Designing a nanobody against linear gramicidin synthase subunit B

The target is linear gramicidin synthase subunit B from Actinomycetes, possibly just one domain of it.

Target sequence: MIRGPAWFRRRRLERELTEVWCAVLRRERIGRTDRFADLGGDSIAAVRIVNALADRLGTDLSVRVLLETQTVAGMAERVLAPGDGEAGP

Starting nanobody: QVQLVESGGGSVQAGGSLRLSCAASGSISEDYSMAWFRQAPGKGREGVAVINYVPKVADAVKGRFTISQDNAKNTLYLQMNSLKPEDTAMYYCAAKEGPSYWKYLYQADNLDYWGQGTQVTVSS

A model of the two together, with the target as the first chain:
Amino acid sequence: MIRGPAWFRRRRLERELTEVWCAVLRRERIGRTDRFADLGGDSIAAVRIVNALADRLGTDLSVRVLLETQTVAGMAERVLAPGDGEAGP
Amino acid sequence: QVQLVESGGGSVQAGGSLRLSCAASGSISEDYSMAWFRQAPGKGREGVAVINYVPKVADAVKGRFTISQDNAKNTLYLQMNSLKPEDTAMYYCAAKEGPSYWKYLYQADNLDYWGQGTQVTVSS
Repeated sequence: MIRGPAWFRRRRLERELTEVWCAVLRRERIGRTDRFADLGGDSIAAVRIVNALADRLGTDLSVRVLLETQTVAGMAERVLAPGDGEAGP
Repeated sequence: QVQLVESGGGSVQAGGSLRLSCAASGSISEDYSMAWFRQAPGKGREGVAVINYVPKVADAVKGRFTISQDNAKNTLYLQMNSLKPEDTAMYYCAAKEGPSYWKYLYQADNLDYWGQGTQVTVSS
């Protein structure tokens, strides 16, 4: 992973993901490595999280990606992975 | 403060390609969202492409333009393919500090820092 000072986005992204997860799962706190299934996540919650992230951040993640990564940290890595999806308003 | 400097503009025939660069320098925070805007003569500034955490482009350039960045070089890029005469404009790099809904980055009033612009001219 190559990181420059001006483009450090991971910490901010994990905070935003955590906010969305907390809102959907009705938790005050979620650790970056807490597993979705252990937090009581189900398919409805997964869809709500993915849709909220698409609206807020413009991500093109699927429910499958959330279920595979299981964590805020894993999801953030998938959002920041190389590969340019471009679609906009 | 942050300074943004665009380069790579020029003249090209319709159907051609150009790659714009935007070098960022100065007191740079870790959490900038970036955007490309353009302004044709007699028109307002139009958001063309944005990158919050993921790249997005405006519908008018979808499939033709790609926004990307090189974190090691603090540089933002706009790859412009299949250029049309209506793409002729002054192109600006812009940045916003802090979080934002990605669609708000298309509104010029939401951007904090601006480059001087680089001219792109597409002849038919």

The site on the target includes a helical stretch from W7 to E16, a helix end at A54 to L57, and the following loop at G58 and T59. Numbering runs sequentially along each chain, not by an antibody scheme. All structures and their effects on binding are computed, not measured. Each round makes substitutions in the baseline, the best binder so far.

1. Does the binder bind better with N52→S + K56→Y + W102→Y? In CDR2, N52 hydrogen-bonds through its backbone to target R9, and K56 bonds to the backbone of target G58. W102, in CDR3, bonds to the backbone at target D55 and R56 and lies against L57 and G58. No, predicted binding is far worse, with no reliable pose. The grip around the helix end may be disturbed, but we cannot single out a substitution.

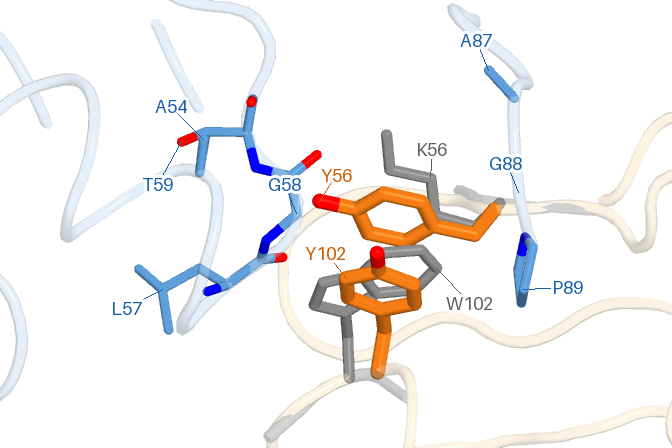
W102→Y and K56→Y overlaid on the baseline pose near target L57, G58 and T59, with old side chains gray, new ones orange and target residues blue. Dashes in these pictures mark polar contacts in a single prediction; some don't hold up in repeat predictions, and the text doesn't count them.

2. How does the Y53→D variant compare with the baseline? This CDR2 tyrosine nestles among target R9, R12, L13, E16 and L57, and hydrogen-bonds to E16. It is predicted to bind far more weakly, and its placement is uncertain. Aspartate probably cannot replace a broad ring that covers leucines and arginine stems while offering a hydroxyl to an acid.

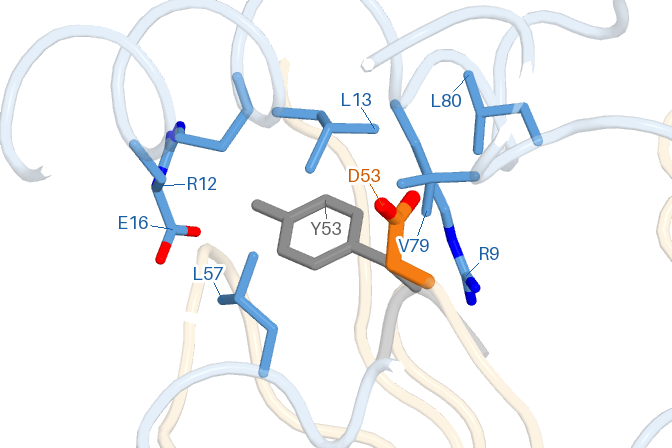
Y53→D overlaid on the baseline pose among target R9, R12, L13, E16 and L57.

3. Weaker or stronger: the binder with Y53→E + W102→R? These aromatics rest on either side of the site, both touching target L57. Much weaker, the prediction says, and no convincing pose emerges. Charged chains likely suit that leucine poorly, though their separate effects are unknown.

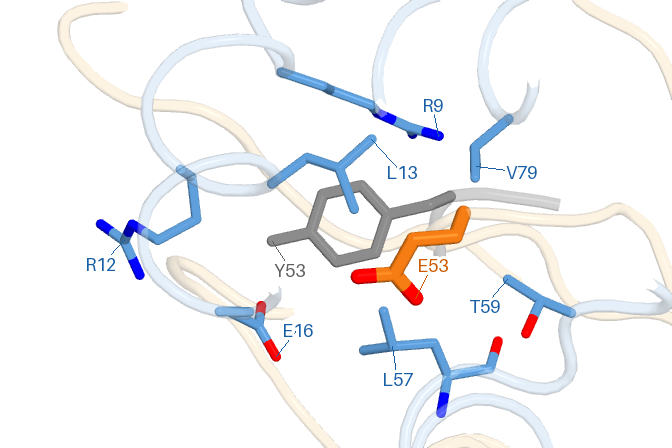
Y53→E overlaid on the baseline pose near target R12, L13, E16 and L57.

4. Does M34→W + Y53→L + W102→T improve binding? M34, in CDR1, leans on target W7, while Y53 and W102 share target L57. No, computed binding is worse, without a dependable pose. Leucine keeps position 53 hydrophobic but lacks the ring and hydroxyl, which may matter; either companion could also be responsible.

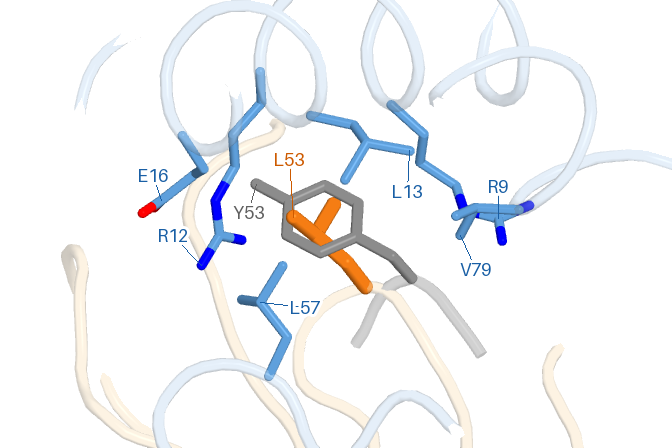
Y53→L near target R9, R12, L13, E16 and L57.

5. How does K56→R + Y101→E + Y106→R fare? K56 holds target G58; in CDR3, Y101 rests on target R56 and Y106 has no lasting contact. The variant is expected to bind far more weakly, and it finds no settled position. Glutamate might seem a partner for target R56, but nothing here supports that pairing.

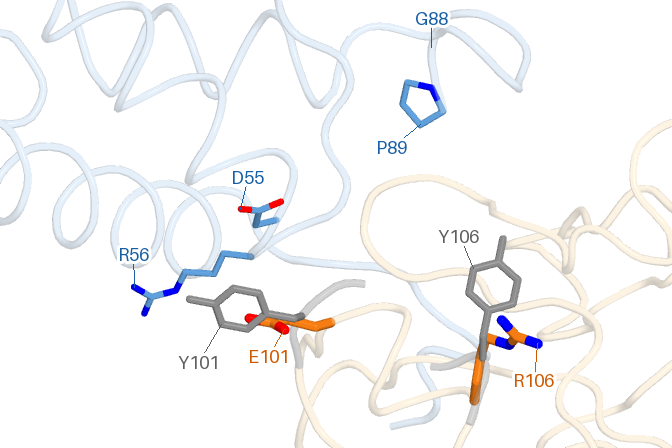
Y101→E and Y106→R, with target D55, R56, G88 and P89.

6. Weaker or stronger with P99→I? This CDR3 proline only grazes target R12 and E16. Weaker, as modelled, and the pose becomes doubtful. Such light contact explains little, so perhaps proline's rigid backbone helps shape the loop.

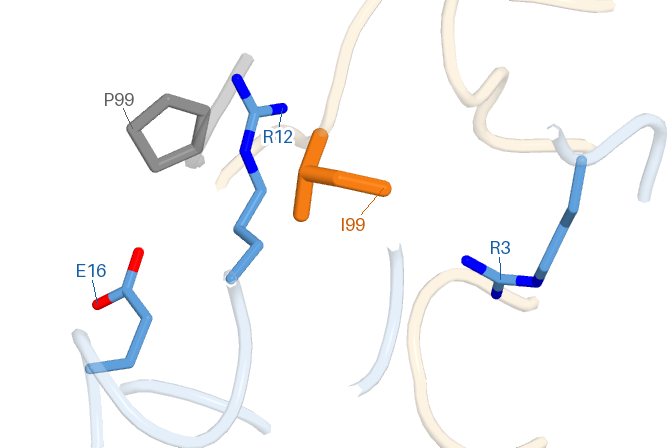
P99→I, with target R3, R12 and E16.

7. Is binding better with D31→K? D31, in CDR1, forms a salt bridge with target R12. Yes, predicted binding is far better, and this becomes the baseline. K31 hardly reaches R12, but the pose shifts: binder S29 now touches target P5, bonds to its backbone, and uses its own backbone to bond to R12. Giving up the salt bridge may let CDR1 settle more favorably.

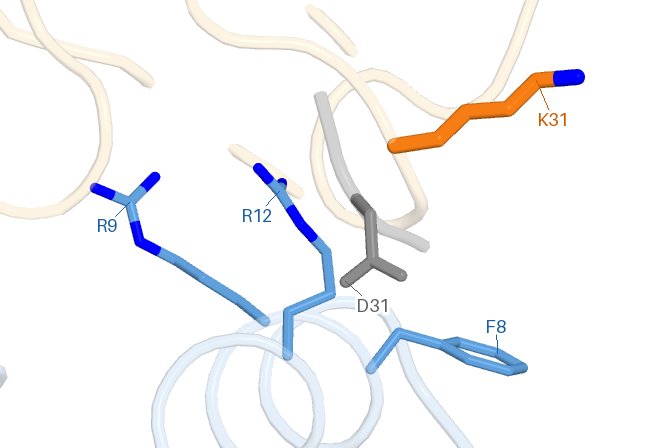
D31→K beside target F8, R9 and R12.

8. How does E30→D + V57→Y compare? E30, in CDR1, lies against target F8, while V57, in CDR2, has no regular partner. It is predicted to bind more weakly than the baseline. D30 still meets F8 and Y57 gains no steady contact, so the contacts leave the loss unexplained.

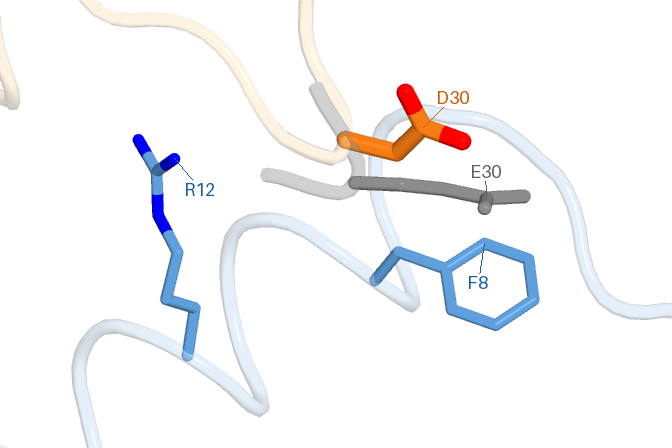
E30→D near target F8 and R12.

9. Weaker or stronger with E30→D + Y101→R + L111→M? E30 touches target F8, Y101 now covers target D55 and R56, and L111, in CDR3, has no stable contact. Weaker, by the computation. D30 keeps F8, M111 stays uninvolved, and R101 forms a salt bridge with D55. That bridge may not repay the lost ring packing, though the other substitutions cloud the comparison.

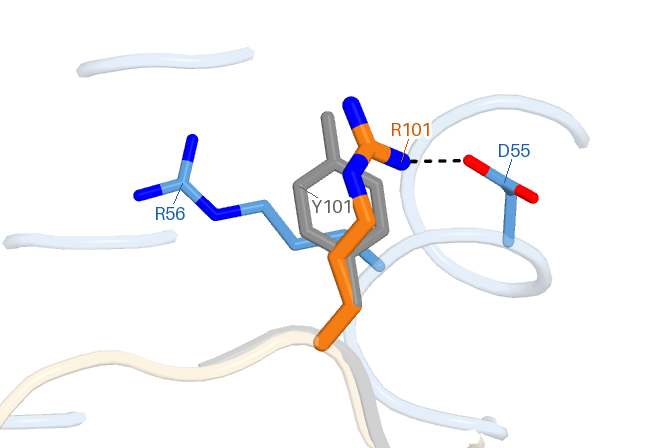
Y101→R beside target D55 and R56.

10. Does E30→D + Y101→R + Y106→F bind better? Again E30 meets target F8 and Y101 meets D55 and R56, while Y106 lacks a regular partner. No, the prediction is worse. R101 both bridges to D55 and rests against R56; D30 keeps F8, and F106 adds no lasting contact. Arginine beside the target's arginine may carry an electrostatic cost, but it is not tested alone.

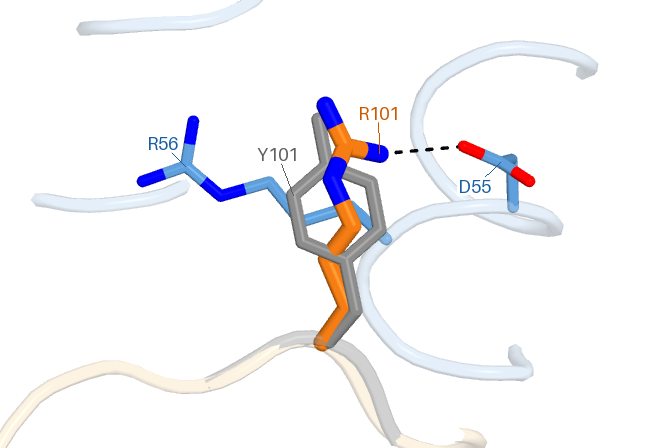
Y101→R with target D55 and R56.

11. How does Y101→L alone compare? The tyrosine lies across target D55 and R56. The variant is expected to bind far more weakly, with no trustworthy pose. A flat ring with a polar tip probably suits this charged patch better than a branched hydrocarbon, a reading that also fits the glutamate and arginine variants.

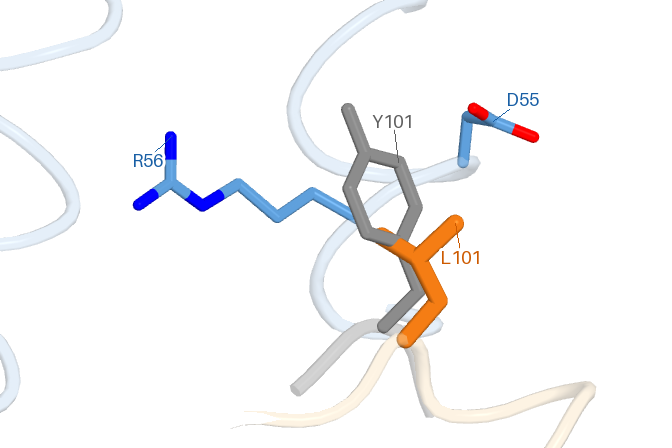
Y101→L near target D55 and R56.

12. Weaker or stronger with S33→P + Y106→F? S33, in CDR1, just brushes target R12, and Y106 makes no consistent contact. Stronger, as predicted, and both are carried forward. Neither gains contacts itself. However, binder E30 now touches target A6 and bonds to the backbone of A6 and F8, while S29 releases P5 and R12. Proline may steady CDR1 in this arrangement, although F106 could contribute.

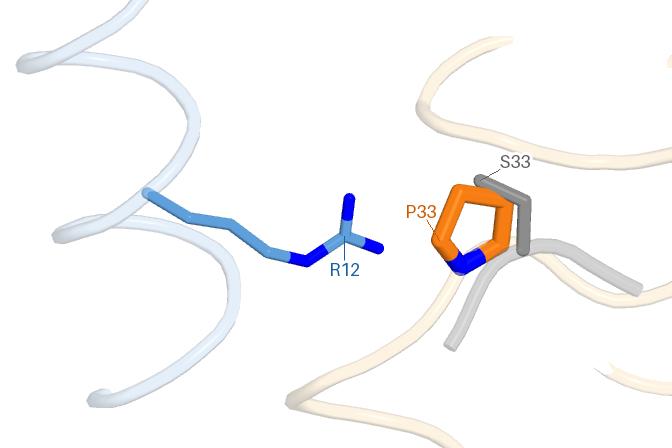
S33→P near target R12.

13. Does E30→D + Y104→L + L111→M improve binding? E30 bonds to the target backbone at A6, W7 and F8, and through its own backbone to R9 and R12; Y104 and L111, in CDR3, have no steady partners. Yes, computed binding is better, and all three join the baseline. D30's side chain bonds to the backbone at W7, F8 and R9, plausibly capping the helix start, where amide groups welcome an acid. L104 and M111 remain uninvolved, and binder V54 loses target T59. E30→D also appears in earlier losing rounds, so its value may depend on the rearranged CDR1, or the gain may come from its companions.

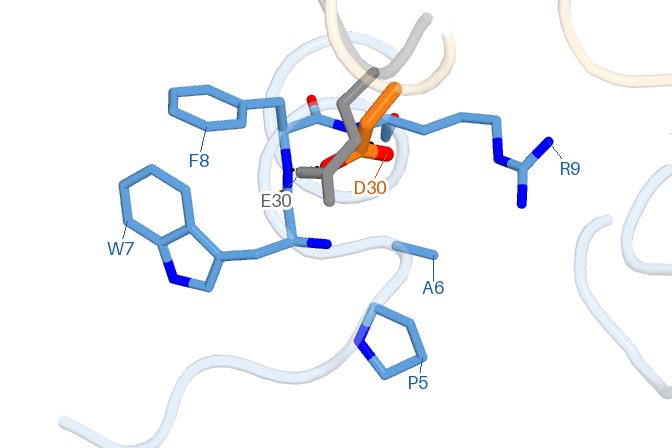
E30→D beside target A6, W7, F8 and R9.

14. How does Y32→D + V54→E compare? Y32, in CDR1, skims target R12, and V54, in CDR2, sits against target G58. It is predicted to bind far more weakly, with no clear placement. Pressing a charge against glycine may be costly, or removing the ring may unsettle CDR1.

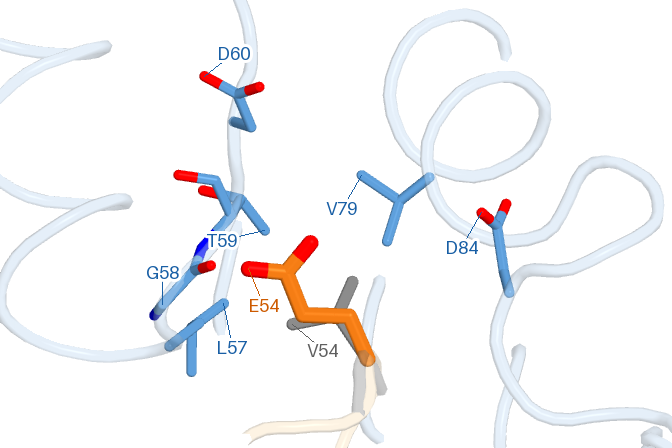
V54→E overlaid on the baseline pose near target L57, G58, T59 and D60.

15. Weaker or stronger with D30→W + Y53→V + K56→Y? D30 holds the target's helix start, Y53 sits among R9, R12, L13, E16 and L57, and K56 bonds to G58. Far weaker, as modelled, and no credible pose remains. Tryptophan cannot cap a helix as aspartate does, and valine is much smaller than tyrosine, so several anchors probably go together.

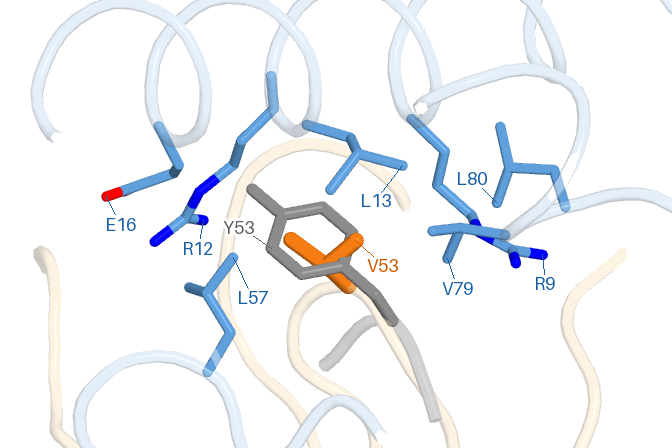
D30→W's companion Y53→V among target R9, R12, L13, E16 and L57.

16. Is binding better with K56→Y + Y101→R? Binder K56 holds target G58, and Y101 covers target D55 and R56. No, predicted binding is far worse. Both positions keep their contacts, and R101 adds a salt bridge to D55. Elsewhere, binder D30 loses its backbone bond to R12 and V54 leaves G58, suggesting a poorer overall fit.

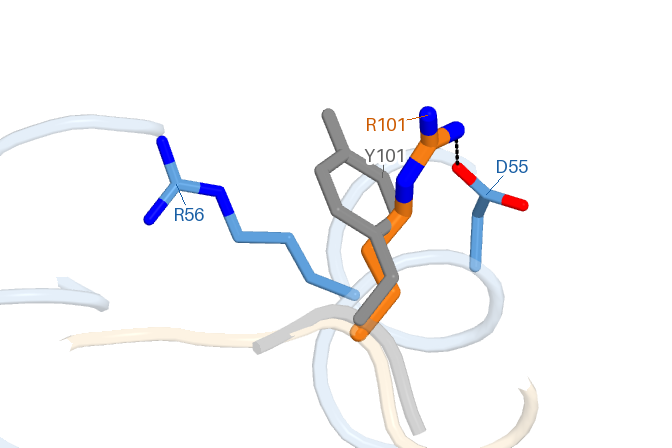
Y101→R next to target D55 and R56.

The best design overall comes from round 13 and carries E30→D + D31→K + S33→P + Y104→L + Y106→F + L111→M. It is predicted to bind far better than the start, with a confidently modelled interface.

Final nanobody: QVQLVESGGGSVQAGGSLRLSCAASGSISDKYPMAWFRQAPGKGREGVAVINYVPKVADAVKGRFTISQDNAKNTLYLQMNSLKPEDTAMYYCAAKEGPSYWKLLFQADNMDYWGQGTQVTVSS

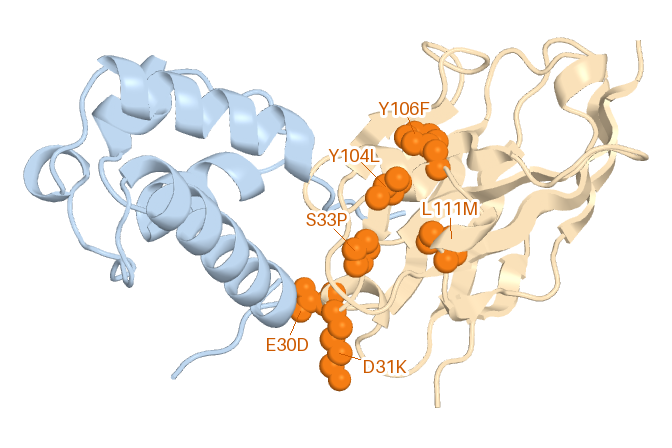
The final complex, with the target pale blue, the binder pale orange and side chains that differ from the start as orange spheres.

What does this target want? The predictions favor tyrosine at binder position 53, against target R12, L13, E16 and L57, and at 101, across target D55 and R56; single substitutions support both. In CDR1 they favor lysine over aspartate at 31 and, less certainly, proline at 33 with a short acid at 30 facing the helix start. They also favor keeping proline at 99. Binder V54, K56 and W102 supply packing and backbone bonds around target L57 and G58, and seem worth keeping, though none is changed alone. The predictions disfavor trading the contacting rings for charged or aliphatic side chains, and chasing salt bridges at the expense of fit.